How does an antibody grip a patch that is both greasy and charged? That was the problem posed by this bacterial glutaredoxin, where exposed leucine and phenylalanine side chains lay among acidic and basic neighbours. A binder had to cover the hydrocarbon without stranding polar groups away from water.

The target sequence: MRKLKLYYFDECLFCKKVIQYMERNNIEVEMANIHKDPKNKEELIKLGGKEQVPMLLIDGKPLYESDDIIKWLKENM

The starting antibody Fv: VH: QVQLQETGGGLVQPGASMKLSCKASGFDFSMYYIYWVRQRPGQGLEWVAWILDLIGATDYNDKVKGRATITRDTSSNTAYLQMSSLTSEDTAVYYCARFSDRDRYWGQGTTVTVSS VL: DIVLTQTPLTLPVSPGQRATISCRASQSYDEILSNFLQWYQQKPGQPPKLLVYWASRLASGVPARFSGSGSGTDFTLTIHPVEPEDFATYFCQQDGVRPMTFGGGTKLEIK

This is the structural model for those sequences.
């Protein structure tokens, strides 16, 4: 229903928090690794204005910070 | 007001065990990384363990792995650190901390002294 | 593990002067570390107090005389002018890449 995309990199501790929360709760979203595909880094900067992860793109709008992302997922998923 | 309070420190003999408590208030304890970080006399800071109840995860510094256990009690909003086989290397101030993306909250610390 | 090396270990300054403390990371992750690099102040018998997060952002209530800068592997905390209450130990810290690590500290002393 909503279009969700998570920007992250593998070593990121706060990204792992979001990813593992999603896995435990059977939440599947499009995954955009910014270290494996430079287009994902370019998108992250263009959409959010800064190279900050984790970022959850929600219907085209960025949501930053792992705690706020988890809160949103708990309330909407 | 986010608050963290550590208790359970004191003088302990080598080879004994300890259990430290970290009581949290002002936030949902289960949603954050809760760290134990220690500071040996005259030295820097070193993480010991963390718990994140949200995902059922814990992790430990290799120096304490096998003799440390971090747990929590959701009803009392309290985390615990148990360590066994204590040596003088474990003498330190032990801090409980909540780490999030842009906030780093620390308790006042509790002192553990391992002495014969 | 990312090792954070601070210099100098001890920095004698007089009130009113500029203090510059360096933190060097053993690895970069492009610009990622600048999003997870903190500076703390610690006085004897007290817990660390957050001064700067994400390399350059001042924590709430921290005076403007503190500033952080840097990117890649090289980060700096600057205090100008140094006030009497600023004599303390300062640590850098990163928690973007597991495991969390701390610098060894810089003691700011009265000259």
């Amino acid at each position: 229903m909503r279009k969700l995309k998570l920007y992250y990199f593998d070593e990121c501790l706060f990204c792992k928090k979001v990813i593992q929360y999603m896995e435990r709760n059977n939440i599947e979203v499009e995954m955009a690794n910014i270290h494996k595909d430079p287009k994902n880094k370019e998108e992250l900067i263009k959409l959010g204005g800064k190279e900050q992860v984790p970022m959850l793109l929600i219907d085209g709008k960025p949501l930053y910070e792992s705690d706020d992302i988890i809160k949103w997922l708990k309330e909407n998923m | 007001q986010v608050q963290l309070q550590e208790t359970g420190g004191g003088l302990v003999q080598p080879g004994a065990s300890m259990k430290l408590s970290c009581k949290a208030s002002g936030f949902d304890f289960s949603m954050y990384y809760i760290y134990w970080v220690r500071q040996r006399p005259g030295q820097g800071l070193e993480w010991v363990a963390w718990i994140l109840d949200l995902i059922g995860a814990t992790d430990y510094n290799d120096k304490v792995k096998g003799r440390a256990t971090i747990t929590r009690d959701t009803s009392s909003n309290t985390a615990y650190l148990q360590m066994s086989s204590l040596t003088s290397e474990d003498t330190a101030v032990y801090y409980c901390a909540r780490f999030s993306d842009r906030d780093r909250y620390w308790g006042q610390g509790t002192t553990v002294t391992v002495s014969s | 593990d990312i090792v954070l090396t601070q210099t100098p270990l001890t920095l004698p300054v007089s009130p009113g002067q500029r203090a510059t403390i360096s933190c060097r990371a053993s690895q970069s992750y492009d610009e990622i570390l600048s999003n997870f690099l903190q500076w703390y102040q610690q006085k004897p018998g007290q817990p660390p107090k957050l001064l700067v997060y994400w390399a350059s952002r001042l924590a709430s209530g921290v005076p403007a005389r503190f500033s952080g800068s840097g990117s890649g592997t090289d980060f700096t905390l600057t205090i100008h002018p140094v006030e009497p209450e600023d004599f303390a130990t300062y640590f850098c810290q990163q928690d973007g890449v597991r495991p969390m690590t701390f610098g060894g500290g810089t003691k700011l002393e009265i000259k």

Every structure and every shift in binding came from computation, and none was checked by experiment. I numbered each chain sequentially; antibody residues carry VH or VL, and unlabelled residues are the target's. Each trial was compared with the reference, the best design up to that point.

## Trial 1: VL 32 and 97

Binding after VL I32L and V97I was predicted to be stronger. In CDR-L1, VL Leu32 kept isoleucine's contacts with Phe9 and Glu51 and also reached Ile34 and His35. In CDR-L3, VL Ile97 added Phe9 to valine's contact with Glu11. Fuller coverage of these largely nonpolar groups probably helped, though neither swap was tested alone. Both entered the reference.

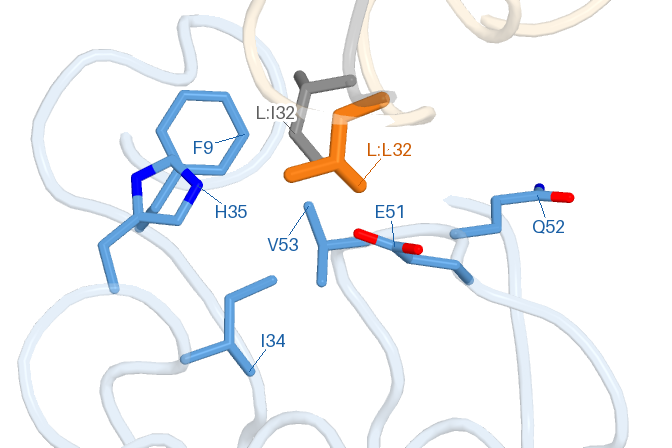
VL I32L near Phe9, Ile34, His35 and Glu51, with the old side chain gray, the new one orange and target residues blue. Each close-up shows one of several predicted models, with close polar atoms joined by dashes; the text counts only contacts that most of the models share.

## Trial 2: VL 98

The VL R98Y variant performed on par with the reference in the model. Arginine had only brushed Glu11; tyrosine made a backbone hydrogen bond there and lay against Leu13. Meanwhile VL Phe36 traded Phe9 and Cys12 for Val53, so gains and losses may have cancelled. Arginine stayed.

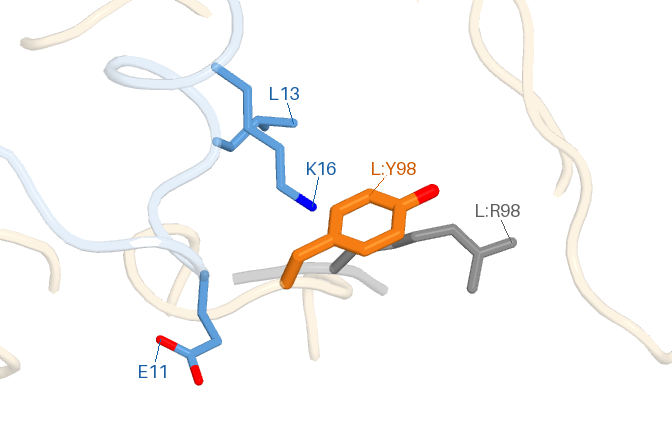
VL R98Y near Glu11 and Leu13.

## Trial 3: VH 55 and 102

The expectation for VH I55F with R102N was much weaker binding. In CDR-H2, phenylalanine touched more of the helix running from Lys17 to Arg24 but lost isoleucine's backbone hydrogen bond to Arg24. In CDR-H3, asparagine reduced a salt bridge with Glu65 to a neutral hydrogen bond. Either loss could have mattered, and the pair was dropped.

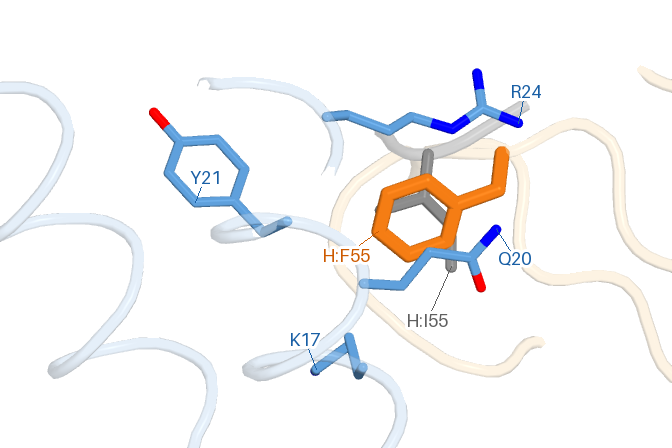
VH I55F beside Lys17, Gln20, Tyr21 and Arg24.

## Trial 4: VL 35 and 95

Computed binding after VL N35D and D95E was weaker. VL Asn35 had hydrogen-bonded to the Glu51 backbone; aspartate, lacking a side-chain donor, instead brought negative charge near that glutamate. VL Glu95 largely gave up aspartate's contact with Phe14. A new salt bridge from VL Glu31 to Lys41 apparently could not compensate, so the reference stood.

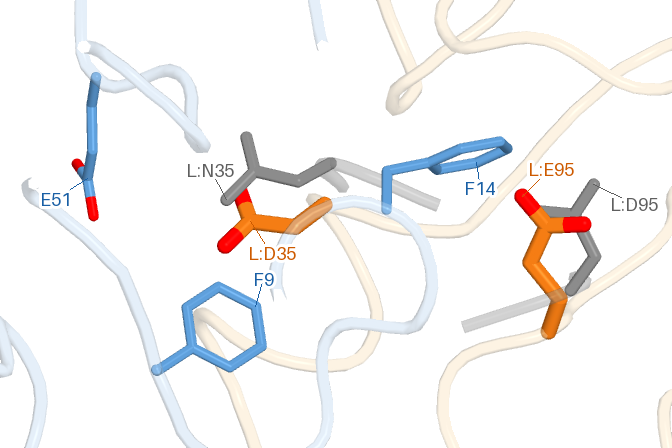
VL N35D and D95E near Phe14 and Glu51, with the old binder laid onto the new pose.

## Trial 5: VH 55

Against the target, the VH I55V variant was predicted to outperform the reference. Valine kept the contacts with Gln20 and Tyr21 and the backbone hydrogen bond to Arg24, and now also nestled against Arg24. Being one carbon smaller perhaps let it sit more comfortably on the helix. This swap was carried forward.

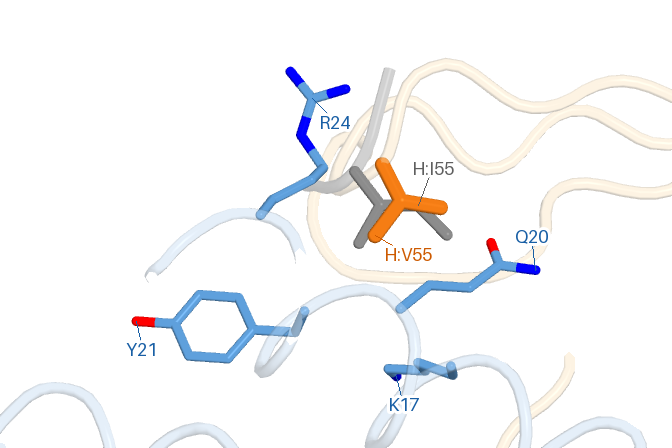
VH I55V beside Gln20, Tyr21 and Arg24.

## Trial 6: VH 32 and 33

VH Y32L with Y33N weakened modelled binding sharply. In CDR-H1, VH Tyr33 had covered Leu13, Phe14 and Lys17 while hydrogen-bonding to the Leu13 backbone; asparagine merely grazed Lys17. VH Leu32 lost tyrosine's contact with Asp67. The shorter side chains seemed unable to span the gap, and both tyrosines were retained.

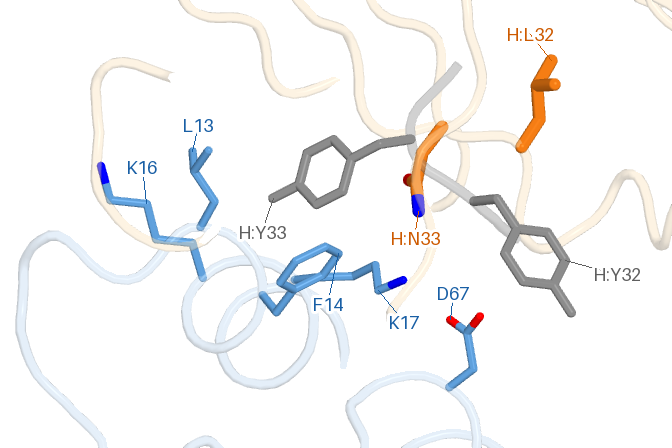
VH Y32L and Y33N near Leu13, Phe14, Lys17 and Asp67.

## Trial 7: VH 50 and 57

Binding after VH W50N and A57N was expected to be far weaker. VH Asn57 gained a hydrogen bond to Gln20, while VH Asn50 lost tryptophan's faint touch on Leu13. Those changes hardly explained the drop. Nearby residues lost contacts with Lys17 and Asp67, so the tryptophan may have been bracing the loops. Neither swap was kept.

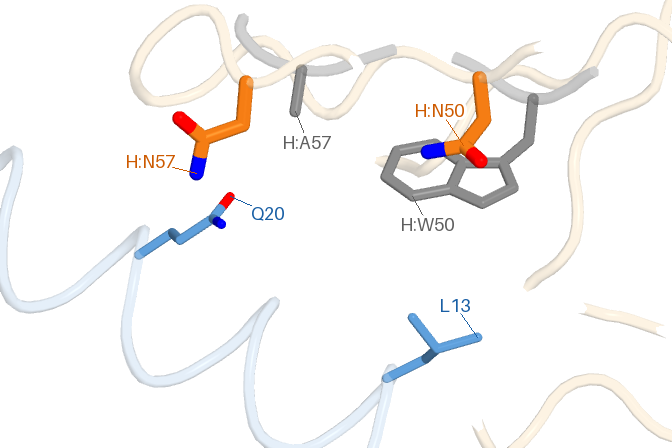
VH W50N and A57N near Leu13 and Gln20.

## Trial 8: VL 54

The VL W54N variant fared worse than the reference in the prediction. This CDR-L2 tryptophan had rested on Gln52 and Val53, whereas asparagine made no lasting contact. The broad ring probably supplied coverage that a small amide could not, and it stayed.

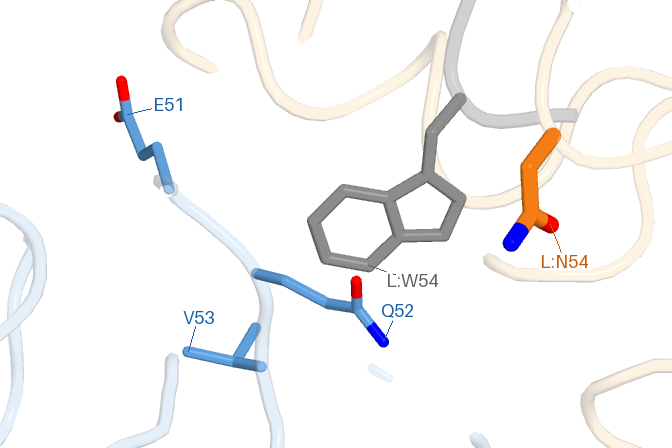
VL W54N near Gln52 and Val53.

## Trial 9: VH 33 and 100

My computed guess was that VH Y33V with S100R greatly weakened binding. The swaps removed the tyrosine lying across Leu13 and Phe14 and the serine that hydrogen-bonded to Asp67. Arginine might seem a natural partner for that acid, but no reliable complex emerged, leaving the new contacts unknown. The reference stood.

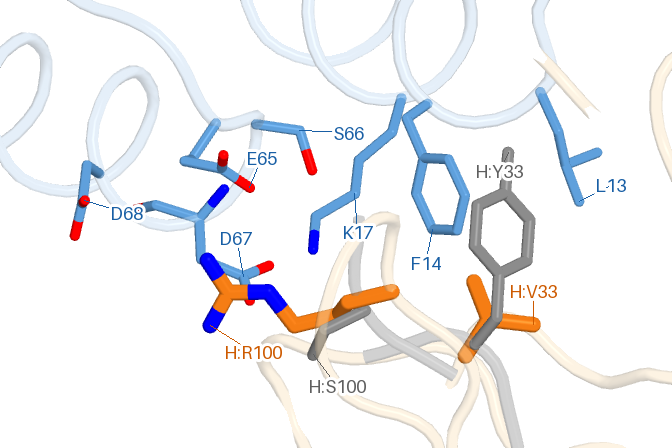
VH Y33V and S100R laid onto the earlier pose, near Leu13, Phe14 and Asp67.

## Trial 10: VH 33 and 56

Predicted binding after VH Y33G and G56P was much weaker, with no trustworthy pose. Glycine removed the tyrosine's entire side chain, while proline constrained a CDR-H2 position that had skimmed Arg24. Lost packing or a distorted loop could have been responsible, and both swaps were discarded.

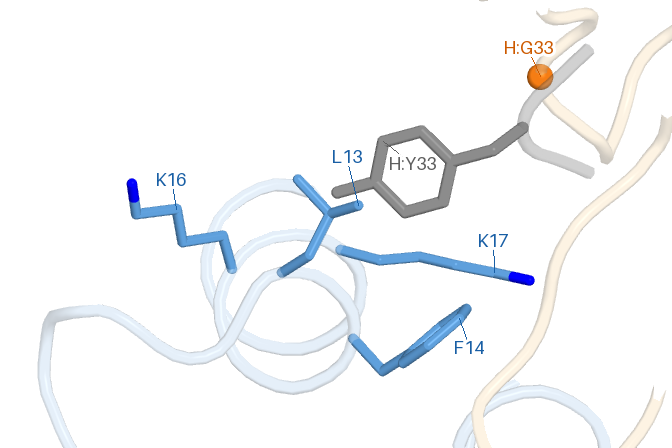
VH Y33G laid onto the earlier pose, near Leu13, Phe14 and Lys17.

## Trial 11: VH 100

The VH S100I variant fell far below the reference in the model. Serine's hydrogen bond to Asp67 gave way to glancing contacts with Asp67 and Phe14, and VH Arg102 no longer pressed against Glu65. This spot appeared to suit a small hydrogen-bond donor, so serine remained.

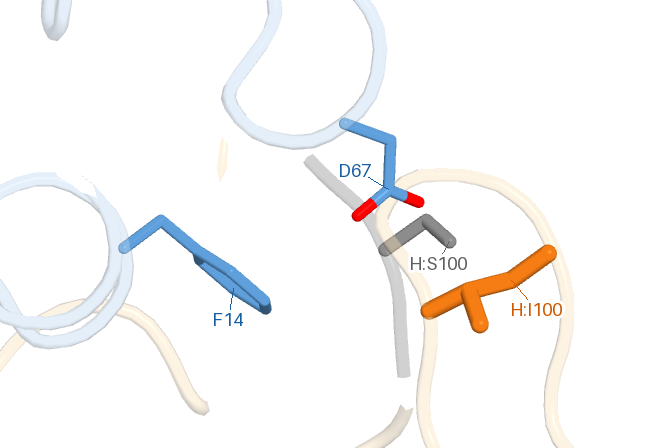
VH S100I near Phe14 and Asp67.

## Trial 12: VH 28 and VL 99

VH D28E with VL P99H strengthened predicted binding. Neither position held a steady target contact before or after. Elsewhere, VL Tyr29 gained Phe9 and VL Arg98 engaged Glu11, while contacts with Cys12 and Gln52 lapsed. Any benefit was presumably indirect, and the contacts left its cause unclear. Both swaps joined the reference.

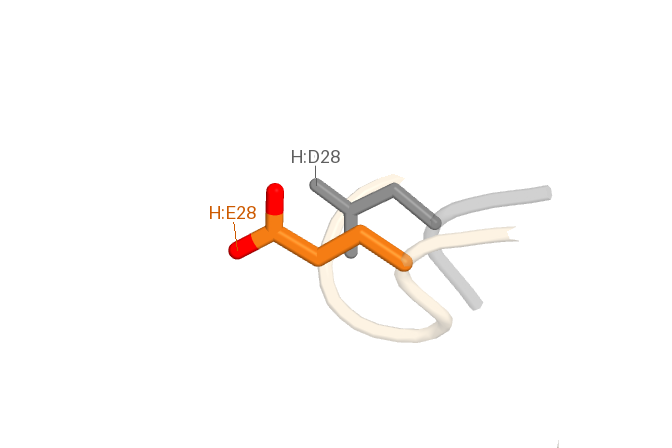
VH D28E, with no target residue close enough to be drawn.

## Trial 13: VH 54 and VL 29

Binding after VH L54W and VL Y29I was computed to be far weaker, and the complex could not be placed with confidence. VH Leu54 had fitted against Lys17, Tyr21 and Ile70, and VL Tyr29 against Phe9, Glu11 and His35. Tryptophan may have crowded one patch, or isoleucine uncovered the other. Neither was adopted.

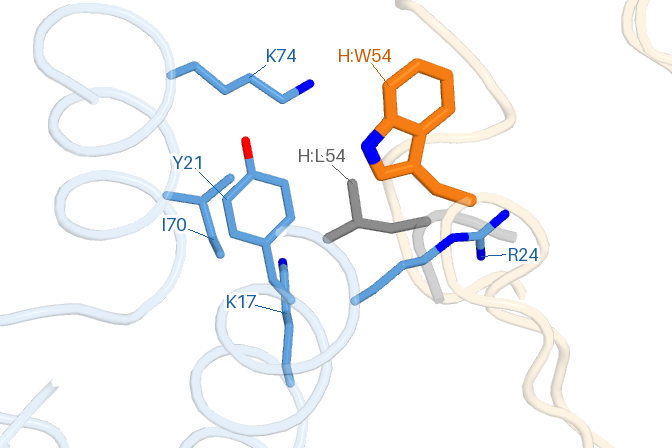
VH L54W laid onto the earlier pose, near Lys17, Tyr21 and Ile70.

## Trial 14: VH 32 and 101

The VH Y32F and D101T variant was predicted to perform far worse than the reference, without a dependable pose. VH Tyr32 had leaned on Asp67. VH Asp101, despite its acidic neighbours, had hydrogen-bonded to the Ser66 side chain and the backbone of Ser66 and Asp67. Losing that network plausibly outweighed any relief of repulsion, though the missing tyrosine hydroxyl might also have counted. The reference stood.

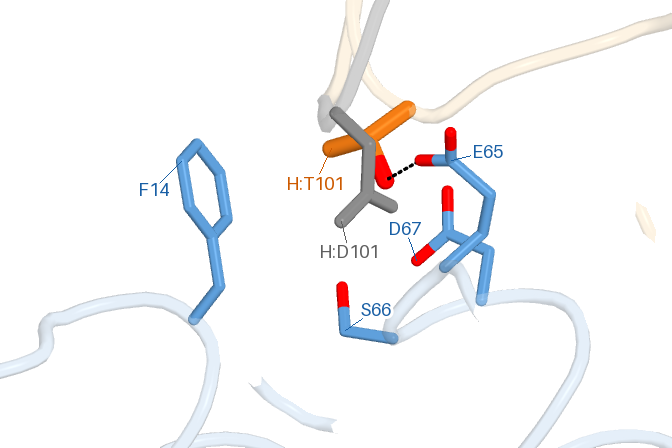
VH D101T near Glu65, Ser66 and Asp67.

## Trial 15: VL 29 and 98

The forecast for VL Y29N with R98Y was weaker binding. Asparagine barely reached His35 and abandoned tyrosine's contacts with Phe9 and Glu11. VL Tyr98 kept the backbone hydrogen bond to Glu11 but not the packing. Since R98Y alone had been neutral in an earlier reference, I suspected the lost VL Tyr29 ring. Both swaps were dropped.

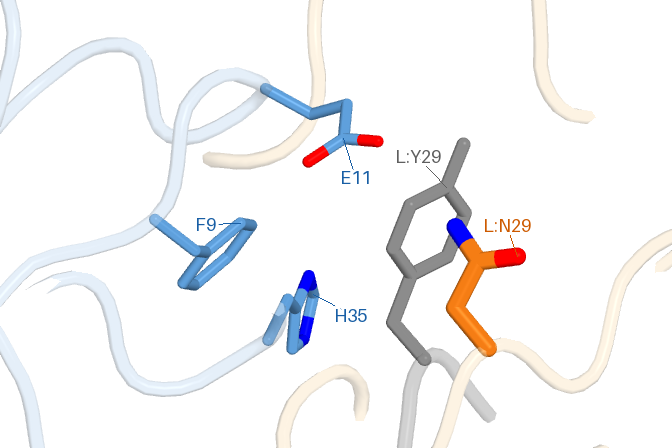
VL Y29N near Phe9, Glu11 and His35.

## Trial 16: VH 54 and VL 97

Modelled binding after VH L54M and VL I97D was much weaker. Methionine preserved leucine's contacts and added a backbone hydrogen bond to Arg24. Aspartate lost isoleucine's hold on Phe9 and put an acid near Glu11 and Leu13, making it the likelier culprit, though it was never isolated. Neither swap was kept.

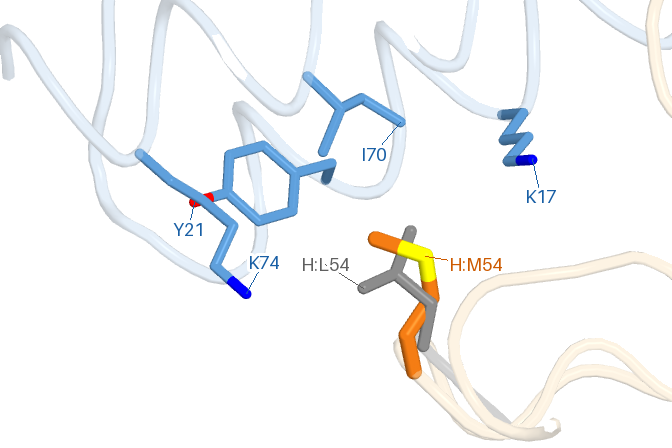
VH L54M among Lys17, Tyr21 and Ile70.

## Trial 17: VH 54 and VL 96

The VH L54F and VL G96N variant was expected to do far worse than the reference. Phenylalanine lost leucine's contact with Ile70. Asparagine kept glycine's backbone hydrogen bond to Leu13, added bonds to the Leu13 and Phe14 backbone, and touched Cys12 and Phe14. Strain at either position may have outweighed those gains, and the reference stood.

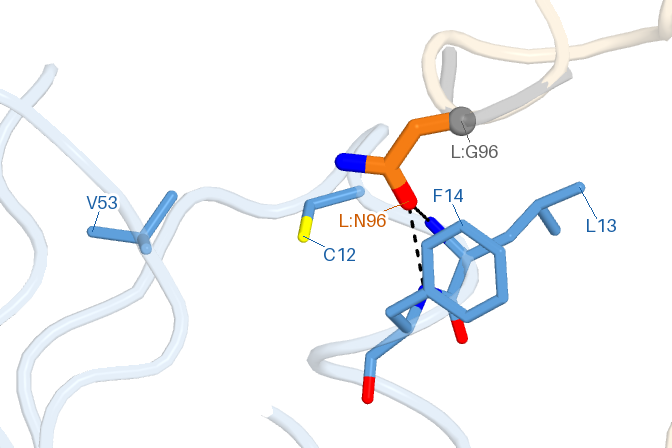
VL G96N beside Cys12, Leu13 and Phe14.

## The design and its lessons

The best design came from trial 12 and carried VH D28E and I55V with VL I32L, V97I and P99H. It had a confidently modelled interface and was predicted to bind far better than the start.

Its sequence: VH: QVQLQETGGGLVQPGASMKLSCKASGFEFSMYYIYWVRQRPGQGLEWVAWILDLVGATDYNDKVKGRATITRDTSSNTAYLQMSSLTSEDTAVYYCARFSDRDRYWGQGTTVTVSS VL: DIVLTQTPLTLPVSPGQRATISCRASQSYDELLSNFLQWYQQKPGQPPKLLVYWASRLASGVPARFSGSGSGTDFTLTIHPVEPEDFATYFCQQDGIRHMTFGGGTKLEIK

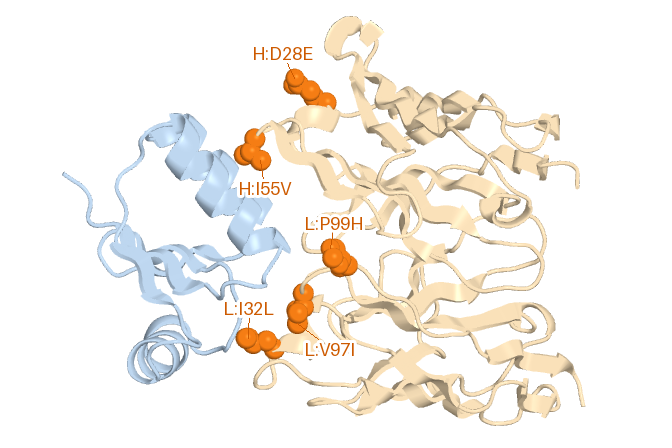
The final complex, with the target pale blue, the binder pale orange and the changed side chains as orange spheres.

So what did this target want? The predictions favored aromatic coverage: VH Tyr33 over Leu13, Phe14 and Lys17, VL Tyr29 beside Phe9, and VL Trp54 near Gln52 and Glu65. They favored aliphatic side chains at VL 32 and 97 around Phe9, and at VH 54 and 55 against Tyr21. The acidic stretch from Glu65 to Asp67 suited the polar trio of VH Ser100, Asp101 and Arg102, while the Glu51 backbone suited a neutral donor at VL 35.

The predictions argued against shrinking those aromatics or VH Trp50, putting rings at VH 54 or 55, enlarging VH Ser100, and adding acids near Glu11 or Glu51. Most of these inferences rested on paired swaps; the clearest evidence was for valine at VH 55, serine at VH 100 and tryptophan at VL 54.